Side-chain edits in a minibinder against a protein-tyrosine-phosphatase

The surface that this minibinder covered on its target, a protein-tyrosine-phosphatase, was built from strands, flanking helices and loops. Two phenylalanines, a valine and a methionine formed a nonpolar patch, bordered by acidic and basic side chains. The 64-residue binder lay against it with its second and third helices.

Target sequence: MKYEKILIVCTGNICRSPTAEYILKQLLPDLFIVSAGINVTPNRAAEPEAILSARKNGIDISSHIARQLTPQMCDFSDLILVMEESHIDDIALISPQSRSKTMLLGQWITPLFIQDPYKKSQDTFDQIYRQIEHACKAWAEKLK

Starting binder sequence: NKSHRERRREIVQAGLDEMKELLQNGKVDEGYEVLKKLLKEAETAEERDEADTRALYLLEKYSQ

In silico complex, binder last:
Amino acid sequence: MKYEKILIVCTGNICRSPTAEYILKQLLPDLFIVSAGINVTPNRAAEPEAILSARKNGIDISSHIARQLTPQMCDFSDLILVMEESHIDDIALISPQSRSKTMLLGQWITPLFIQDPYKKSQDTFDQIYRQIEHACKAWAEKLK
Amino acid sequence: NKSHRERRREIVQAGLDEMKELLQNGKVDEGYEVLKKLLKEAETAEERDEADTRALYLLEKYSQ
């Protein structure tokens, strides 16, 4: 199966999934790659700490606006990448048929789950950035 | 310059209008092909992000 449409999901769509979206867009520029959140405050930008972590690594996520996950997004995608085990259940509740195309962003790395850095230190955001980048590079290799 | 930017916006808008019509007629795969062309031809990351966002809105509203 050729994967062309990737949906990346975390809880708030302000820390983890926007970071992964922009890294994967650089790695796989021909694919349709977007992110969304399970529980989003409308029109919210990425957290300042996430923006700074990405910028230190040459990734600009400052134009990102948080996007509420919809069943239509799930149905449109070929692959859904989530951060932690509870997100898998969340996807299945929103779009039951999407369970079979839902995988962890950290599937190919250690640690398997990518923890939520929200309200943590900048050092935590920097660590989570590196974890997400590692996961995205592993996925880009699988998706070639 | 100002003329080039307006031309790019018109091209993107025309593609999104075409995608909308296709979605309204249940032709989701054809709508995606239009989106894919817009993304491939996007000249800046901002243009690509705008196309992504507006395409997702169209999917929510018109792909029943």

All structures and binding effects described here were computed, and none was measured. Each round edited the binder and was compared with the baseline, the best design up to that point.

1. L59->V shortened a helix 3 side chain that rested on target F76. The short version: better binding was predicted, and the edit entered the baseline. V59 kept F76 and also met target Q72, suggesting that a compact branched group fitted this spot more comfortably.

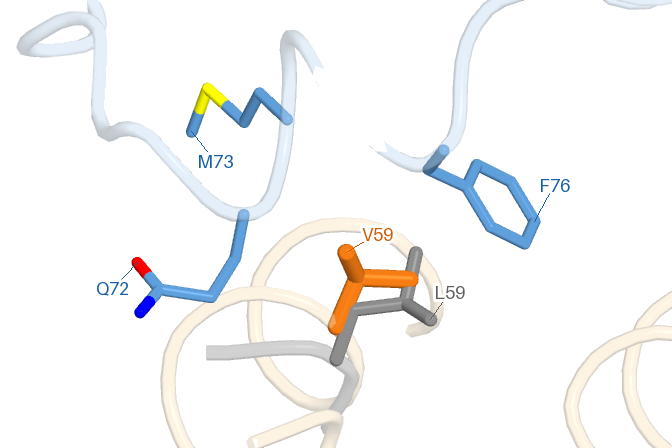
L59->V beside target Q72, M73 and F76, with the old side chain gray, the new one orange and target residues blue. These views use one predicted model apiece and draw its polar contacts as dashes; only those that persist from model to model count as bonds in the text.

2. Y57->D replaced a helix 3 tyrosine that had no lasting target contact. The variant was predicted to outperform the baseline and took its place. D57 formed a salt bridge with target R67, which also gained a salt bridge from binder E60 and a backbone hydrogen bond from binder T53. The added acid probably helped organize polar partners around the arginine.

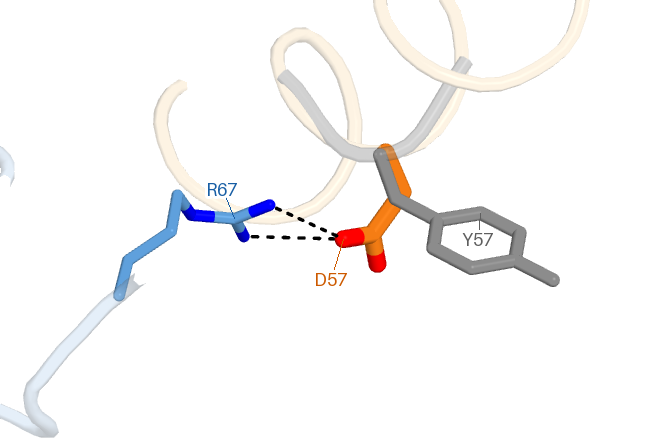
Y57->D with target R67.

3. D52->L + S63->H changed helix 3 and the loop after it. D52 had paired with target K25 and lain against target F32 and V34, near the like charge of target E21; S63 only grazed target Q72. Predicted binding fell far below the baseline. No reliable bound arrangement emerged, so the lost salt bridge was only a possible cause, and neither edit could be blamed alone.

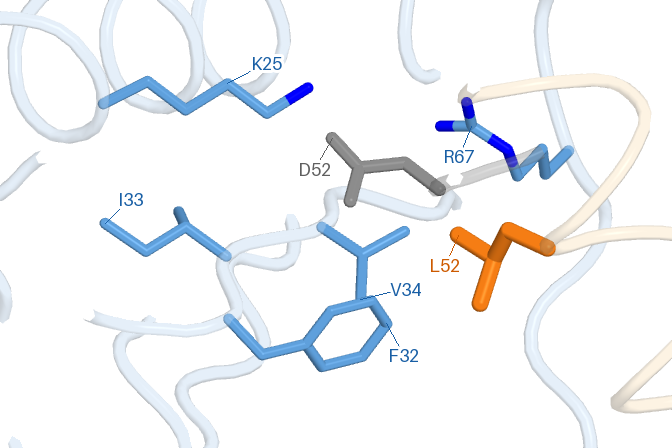
D52->L among target K25, F32, I33, V34 and R67.

4. D49->K + D52->W replaced both helix 3 acids that paired with target K25; D49 had also touched target Y22. In brief, much worse binding was expected. The binder could not be placed with confidence. A positive charge near the target lysine, a bulky ring at position 52, or both may have disrupted the fit.

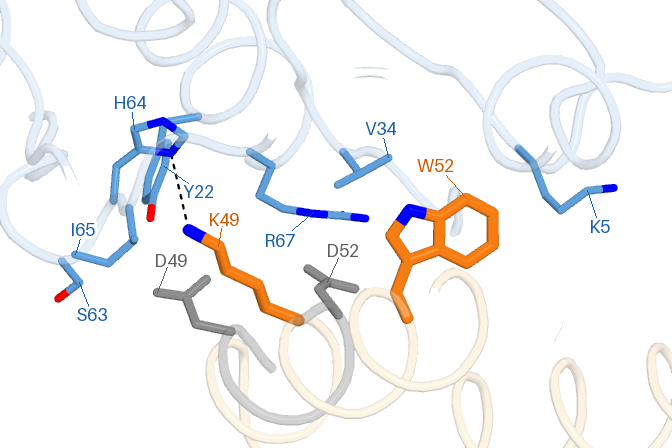
D49->K + D52->W with target residues including Y22, V34 and R67.

5. K40->R exchanged basic residues at a helix 2 position with no stable target partner. This binder matched the baseline in predicted binding, and the edit was not kept. R40 found no partner either, which probably explained the indifference, although binder D49 ceased to lean on target Y22.

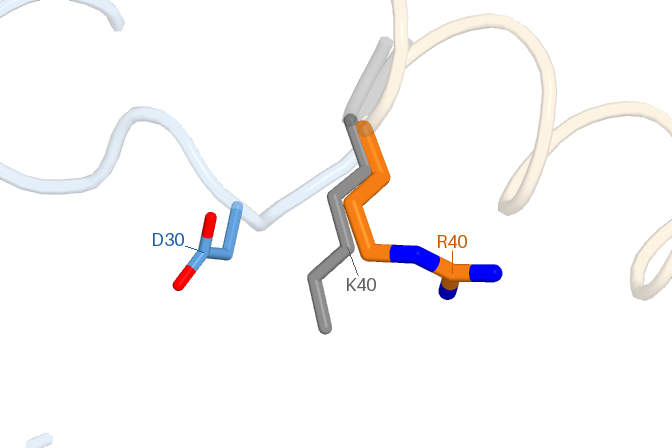
K40->R with target D30.

6. R48->L removed a helix 3 arginine that hydrogen-bonded to the backbone of target P29 and L31. Computed binding was sharply down against the baseline, and the structure of the complex was uncertain. A leucine side chain cannot donate hydrogen bonds to backbone carbonyls, so an anchor on this target loop was probably lost.

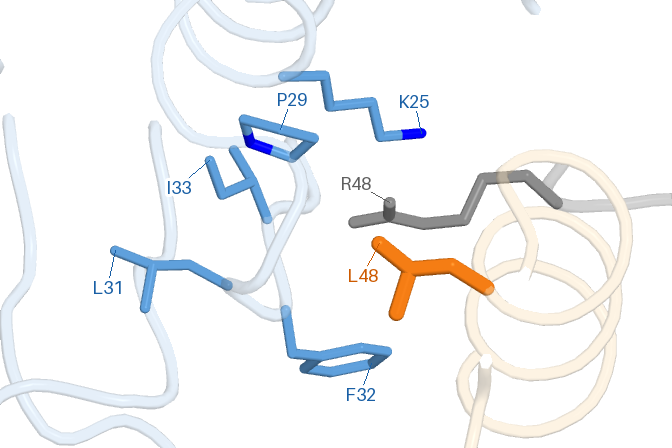
R48->L near target K25, P29, L31 and F32.

7. Y32->V + V59->L shrank a helix 2 residue and restored the original leucine in helix 3. Y32 had hydrogen-bonded to the side chain and backbone of target E4 while lying against target E4, K5 and F76; V59 had touched target Q72 and F76. The predicted result was much weaker binding, with no dependable model of the complex. Leucine had already ranked below valine in round 1, but this pair did not separate the two effects.

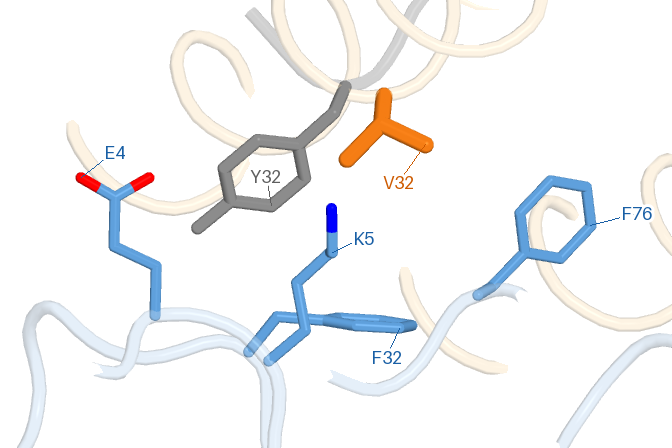
Y32->V, one edit of the pair, with target E4, K5, F32 and F76.

8. V59->F put an aromatic ring where valine met target Q72 and F76. The resulting binder was predicted to underperform the baseline by a wide margin. Its contacts could not be assigned reliably, but crowding was a plausible cause, in keeping with the preference for valine over leucine.

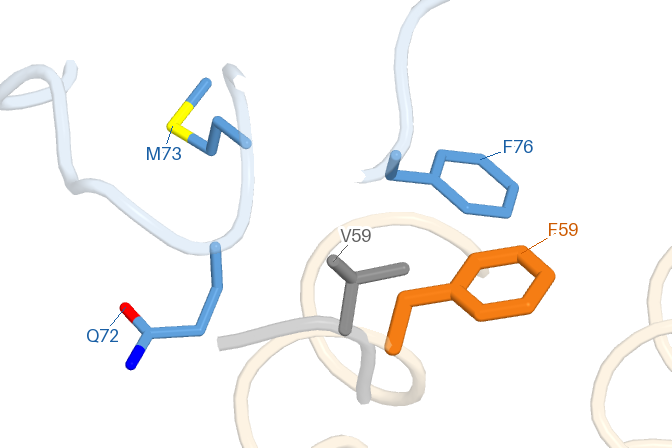
V59->F beside target Q72, M73 and F76.

9. Y32->V, now alone, removed the tyrosine that spanned target E4, K5 and F76. Modelled binding dropped far below the baseline. V32 still touched K5 and F76 but made no hydrogen bonds to E4. Elsewhere, binder V28, V59 and E60 lost contact with target F76, Q72 and T70, respectively. New contacts of binder K36 with target E4 and binder A55 with target F32 did not compensate. The tyrosine's reach and hydroxyl apparently helped seat both helices.

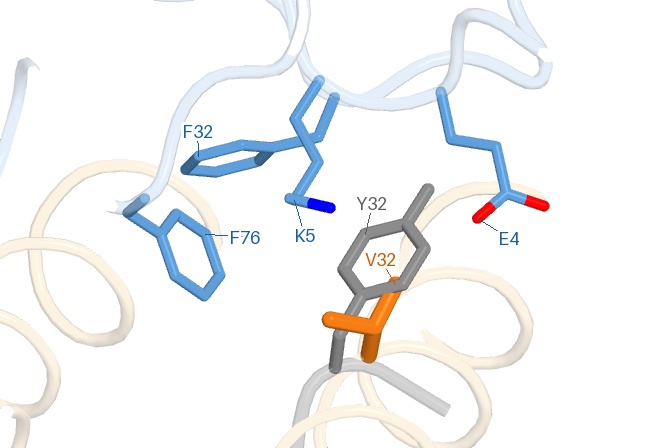
Y32->V with target E4, K5, F32 and F76.

10. E60->H replaced a helix 3 glutamate that formed a salt bridge with target R67 and rested on target T70 and M73. In short, binding was expected to be much worse. H60 retained only T70, and binder D49 slipped off target Y22. A mostly neutral histidine was presumably a poor substitute for an acid beside the arginine.

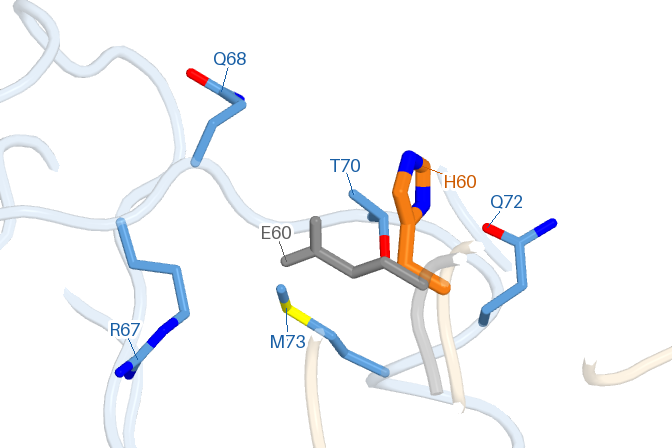
E60->H near target R67, T70 and M73.

11. K40->R + E60->R combined the swap at noncontacting position 40 with a charge reversal at the glutamate serving target R67, T70 and M73. In the prediction, this variant trailed the baseline badly. R40 remained unengaged, R60 touched only T70, and binder T53 lost its backbone hydrogen bond to R67. Because K40->R alone had been neutral, the reversal at position 60 was the likelier cause.

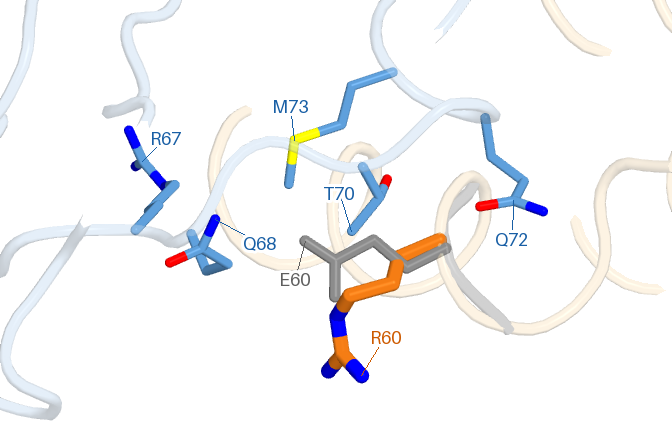
E60->R near target R67, T70 and M73.

12. Q24->K + S63->T altered a helix 1 residue without steady target contact and a loop residue that brushed target Q72. Predicted binding rose, and both edits joined the baseline. K24 still had no partner, T63 still only brushed Q72, and binder Y32 lost its hydrogen bond to the backbone of target E4. The contacts did not explain the gain, and neither edit could be credited separately.

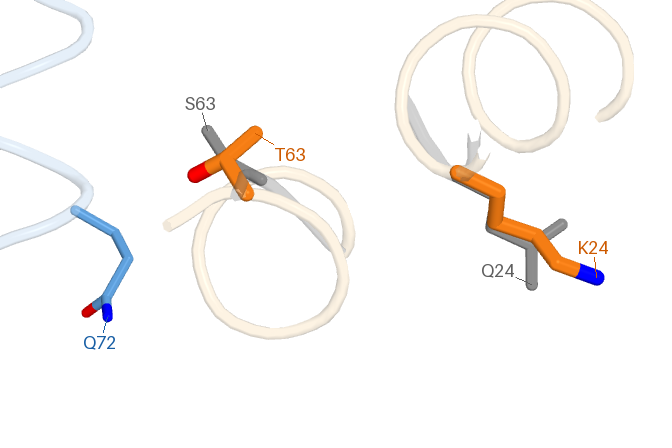
Q24->K + S63->T with target Q72.

13. Y32->E put an acid in place of the ring that contacted target E4, K5 and F76. The computed outcome was far poorer binding. E32 formed a salt bridge with K5, but lost F76 and the E4 hydrogen bond and sat near the negative charges of target E4 and D78. Lost packing and repulsion together probably outweighed the new ion pair.

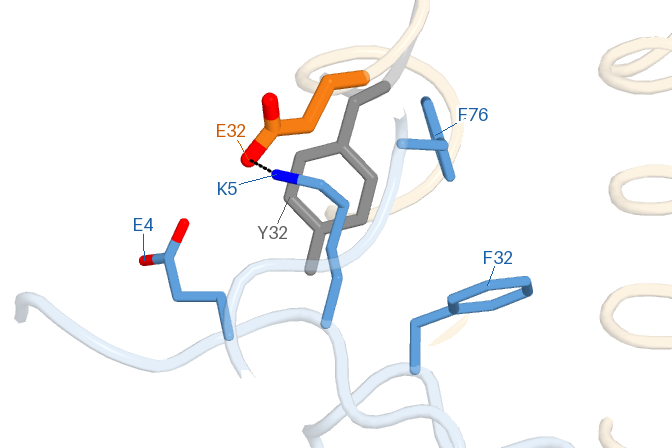
Y32->E with target E4, K5, F32 and F76.

14. V59->Y + E60->F installed adjacent aromatics in helix 3, where valine had met target Q72 and F76 and glutamate had met target R67, T70 and M73. This binder was expected to fall far short of the baseline, and it had no trustworthy placement. Earlier single edits suggested two liabilities: bulk at position 59 and loss of the acid at position 60.

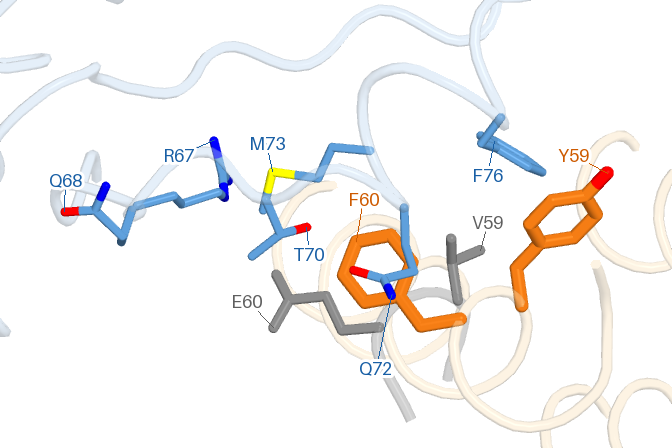
V59->Y + E60->F among target R67, T70, Q72, M73 and F76.

15. Y32->D introduced a shorter acid at the tyrosine lying across target E4, K5 and F76. Computed binding was down against the baseline, though less steeply than with glutamate. D32 paired with K5 and gave up E4 and F76, while binder L35 reached target F76, as it had in round 13. Aspartate avoided close approach to the target's acids, perhaps softening the loss of the ring.

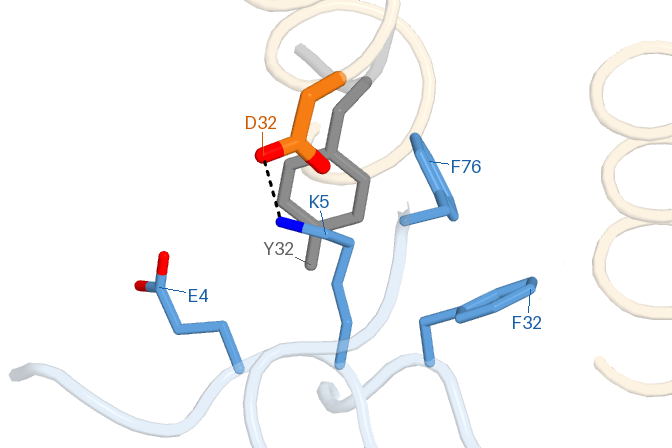
Y32->D with target E4, K5, F32 and F76.

16. V59->E placed a charge at the valine touching target Q72 and F76. Put briefly, the predicted effect was much weaker binding. No convincing complex was obtained. A longer side chain ending in a carboxylate, which prefers water, probably suited the phenylalanine surface poorly.

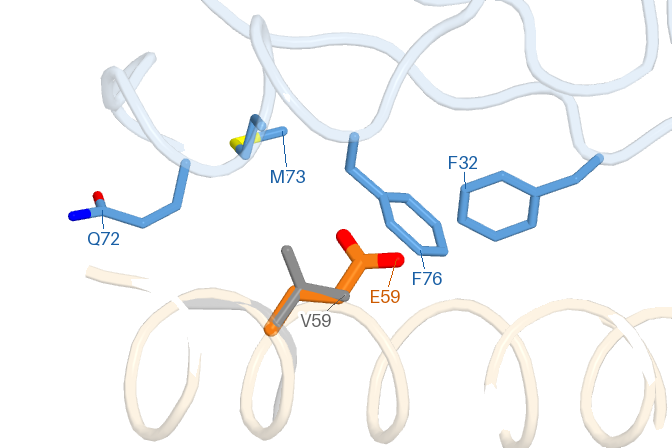
V59->E, laid onto the earlier design's pose, with target F32, Q72, M73 and F76.

17. L35->V + K36->H changed two helix 2 residues: L35 had rested on target F32, and K36 had formed a salt bridge with target E4. The variant was predicted to underperform the baseline severely, and its position on the target was unresolved. Shorter nonpolar reach and a lost ion pair were both plausible causes, but could not be told apart.

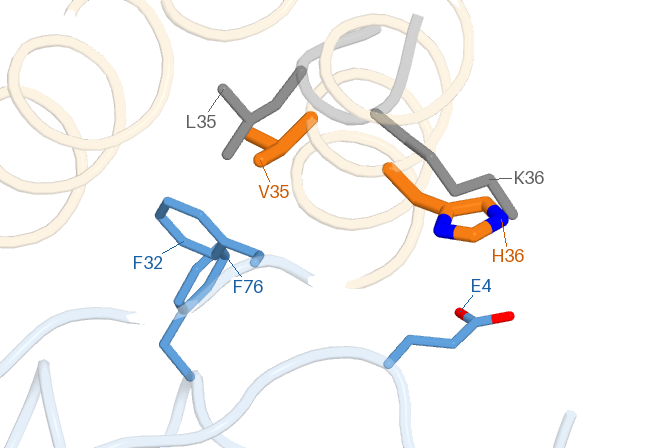
L35->V + K36->H with target E4, F32 and F76.

18. R48->K + D57->L replaced the arginine holding the backbone of target P29 and L31 and the aspartate paired with target R67. Predicted binding was far down, with no reliable structure to inspect. Lysine keeps the charge but lacks arginine's spread of hydrogen-bond donors, and leucine cannot form a salt bridge; either might have mattered.

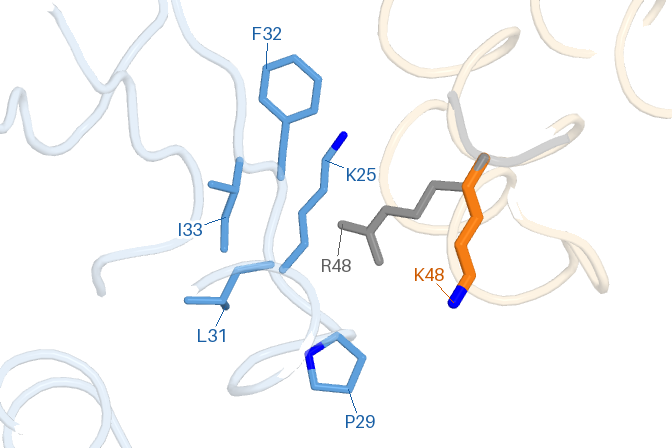
R48->K, laid onto the earlier design's pose, near target K25, P29, L31 and F32.

19. D49->A trimmed a helix 3 acid that touched and hydrogen-bonded to target Y22 and paired with target K25. The short version: predicted binding was about the same, and the baseline stood. A49 made no lasting target contact. The lost interactions seemed dispensable, perhaps because binder D52 still paired with K25 and no longer sat close to target E21.

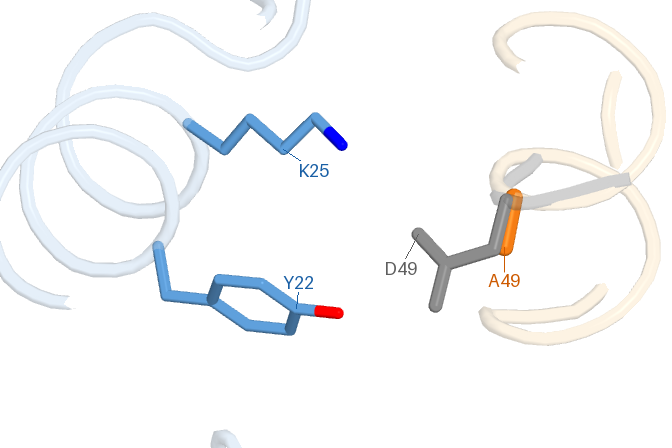
D49->A with target Y22 and K25.

The best design overall was the baseline set in round 12, carrying Q24->K + Y57->D + L59->V + S63->T. Its predicted binding was far better than that of the starting design, and its interface was modelled with confidence.

Final binder sequence: NKSHRERRREIVQAGLDEMKELLKNGKVDEGYEVLKKLLKEAETAEERDEADTRALDLVEKYTQ

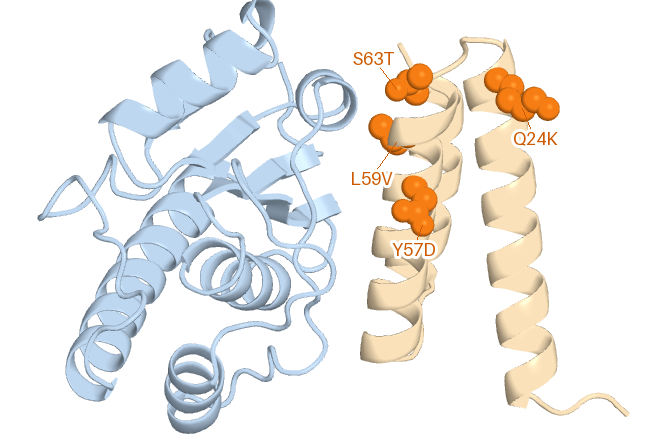
The final complex, with the target pale blue, the binder pale orange and the side chains that differ from the start as orange spheres.

Against this target, the predictions favored a closely fitted nonpolar center with matched polar groups around it. Binder V28, L35, L39, L56 and V59 covered the patch of target F32, V34, M73 and F76, although only position 59 among them was varied alone. It did best with valine, less well with leucine, and much worse with phenylalanine or glutamate. Binder position 32 favored tyrosine, which combined packing on target K5 and F76 with a hydrogen bond to target E4; neither valine nor an acid replaced it.

At the rim, the predictions favored arginine at binder position 48 for the backbone of target P29 and L31, and acids at binder positions 57 and 60 for target R67. Binder D52, L35 and K36 also seemed worth keeping, on the weaker evidence of paired edits, whereas position 40 tolerated arginine and position 49 tolerated alanine. The changes the predictions most clearly disfavored were bulk or charge at binder position 59, loss of binder Y32 or R48, and histidine or arginine in place of binder E60.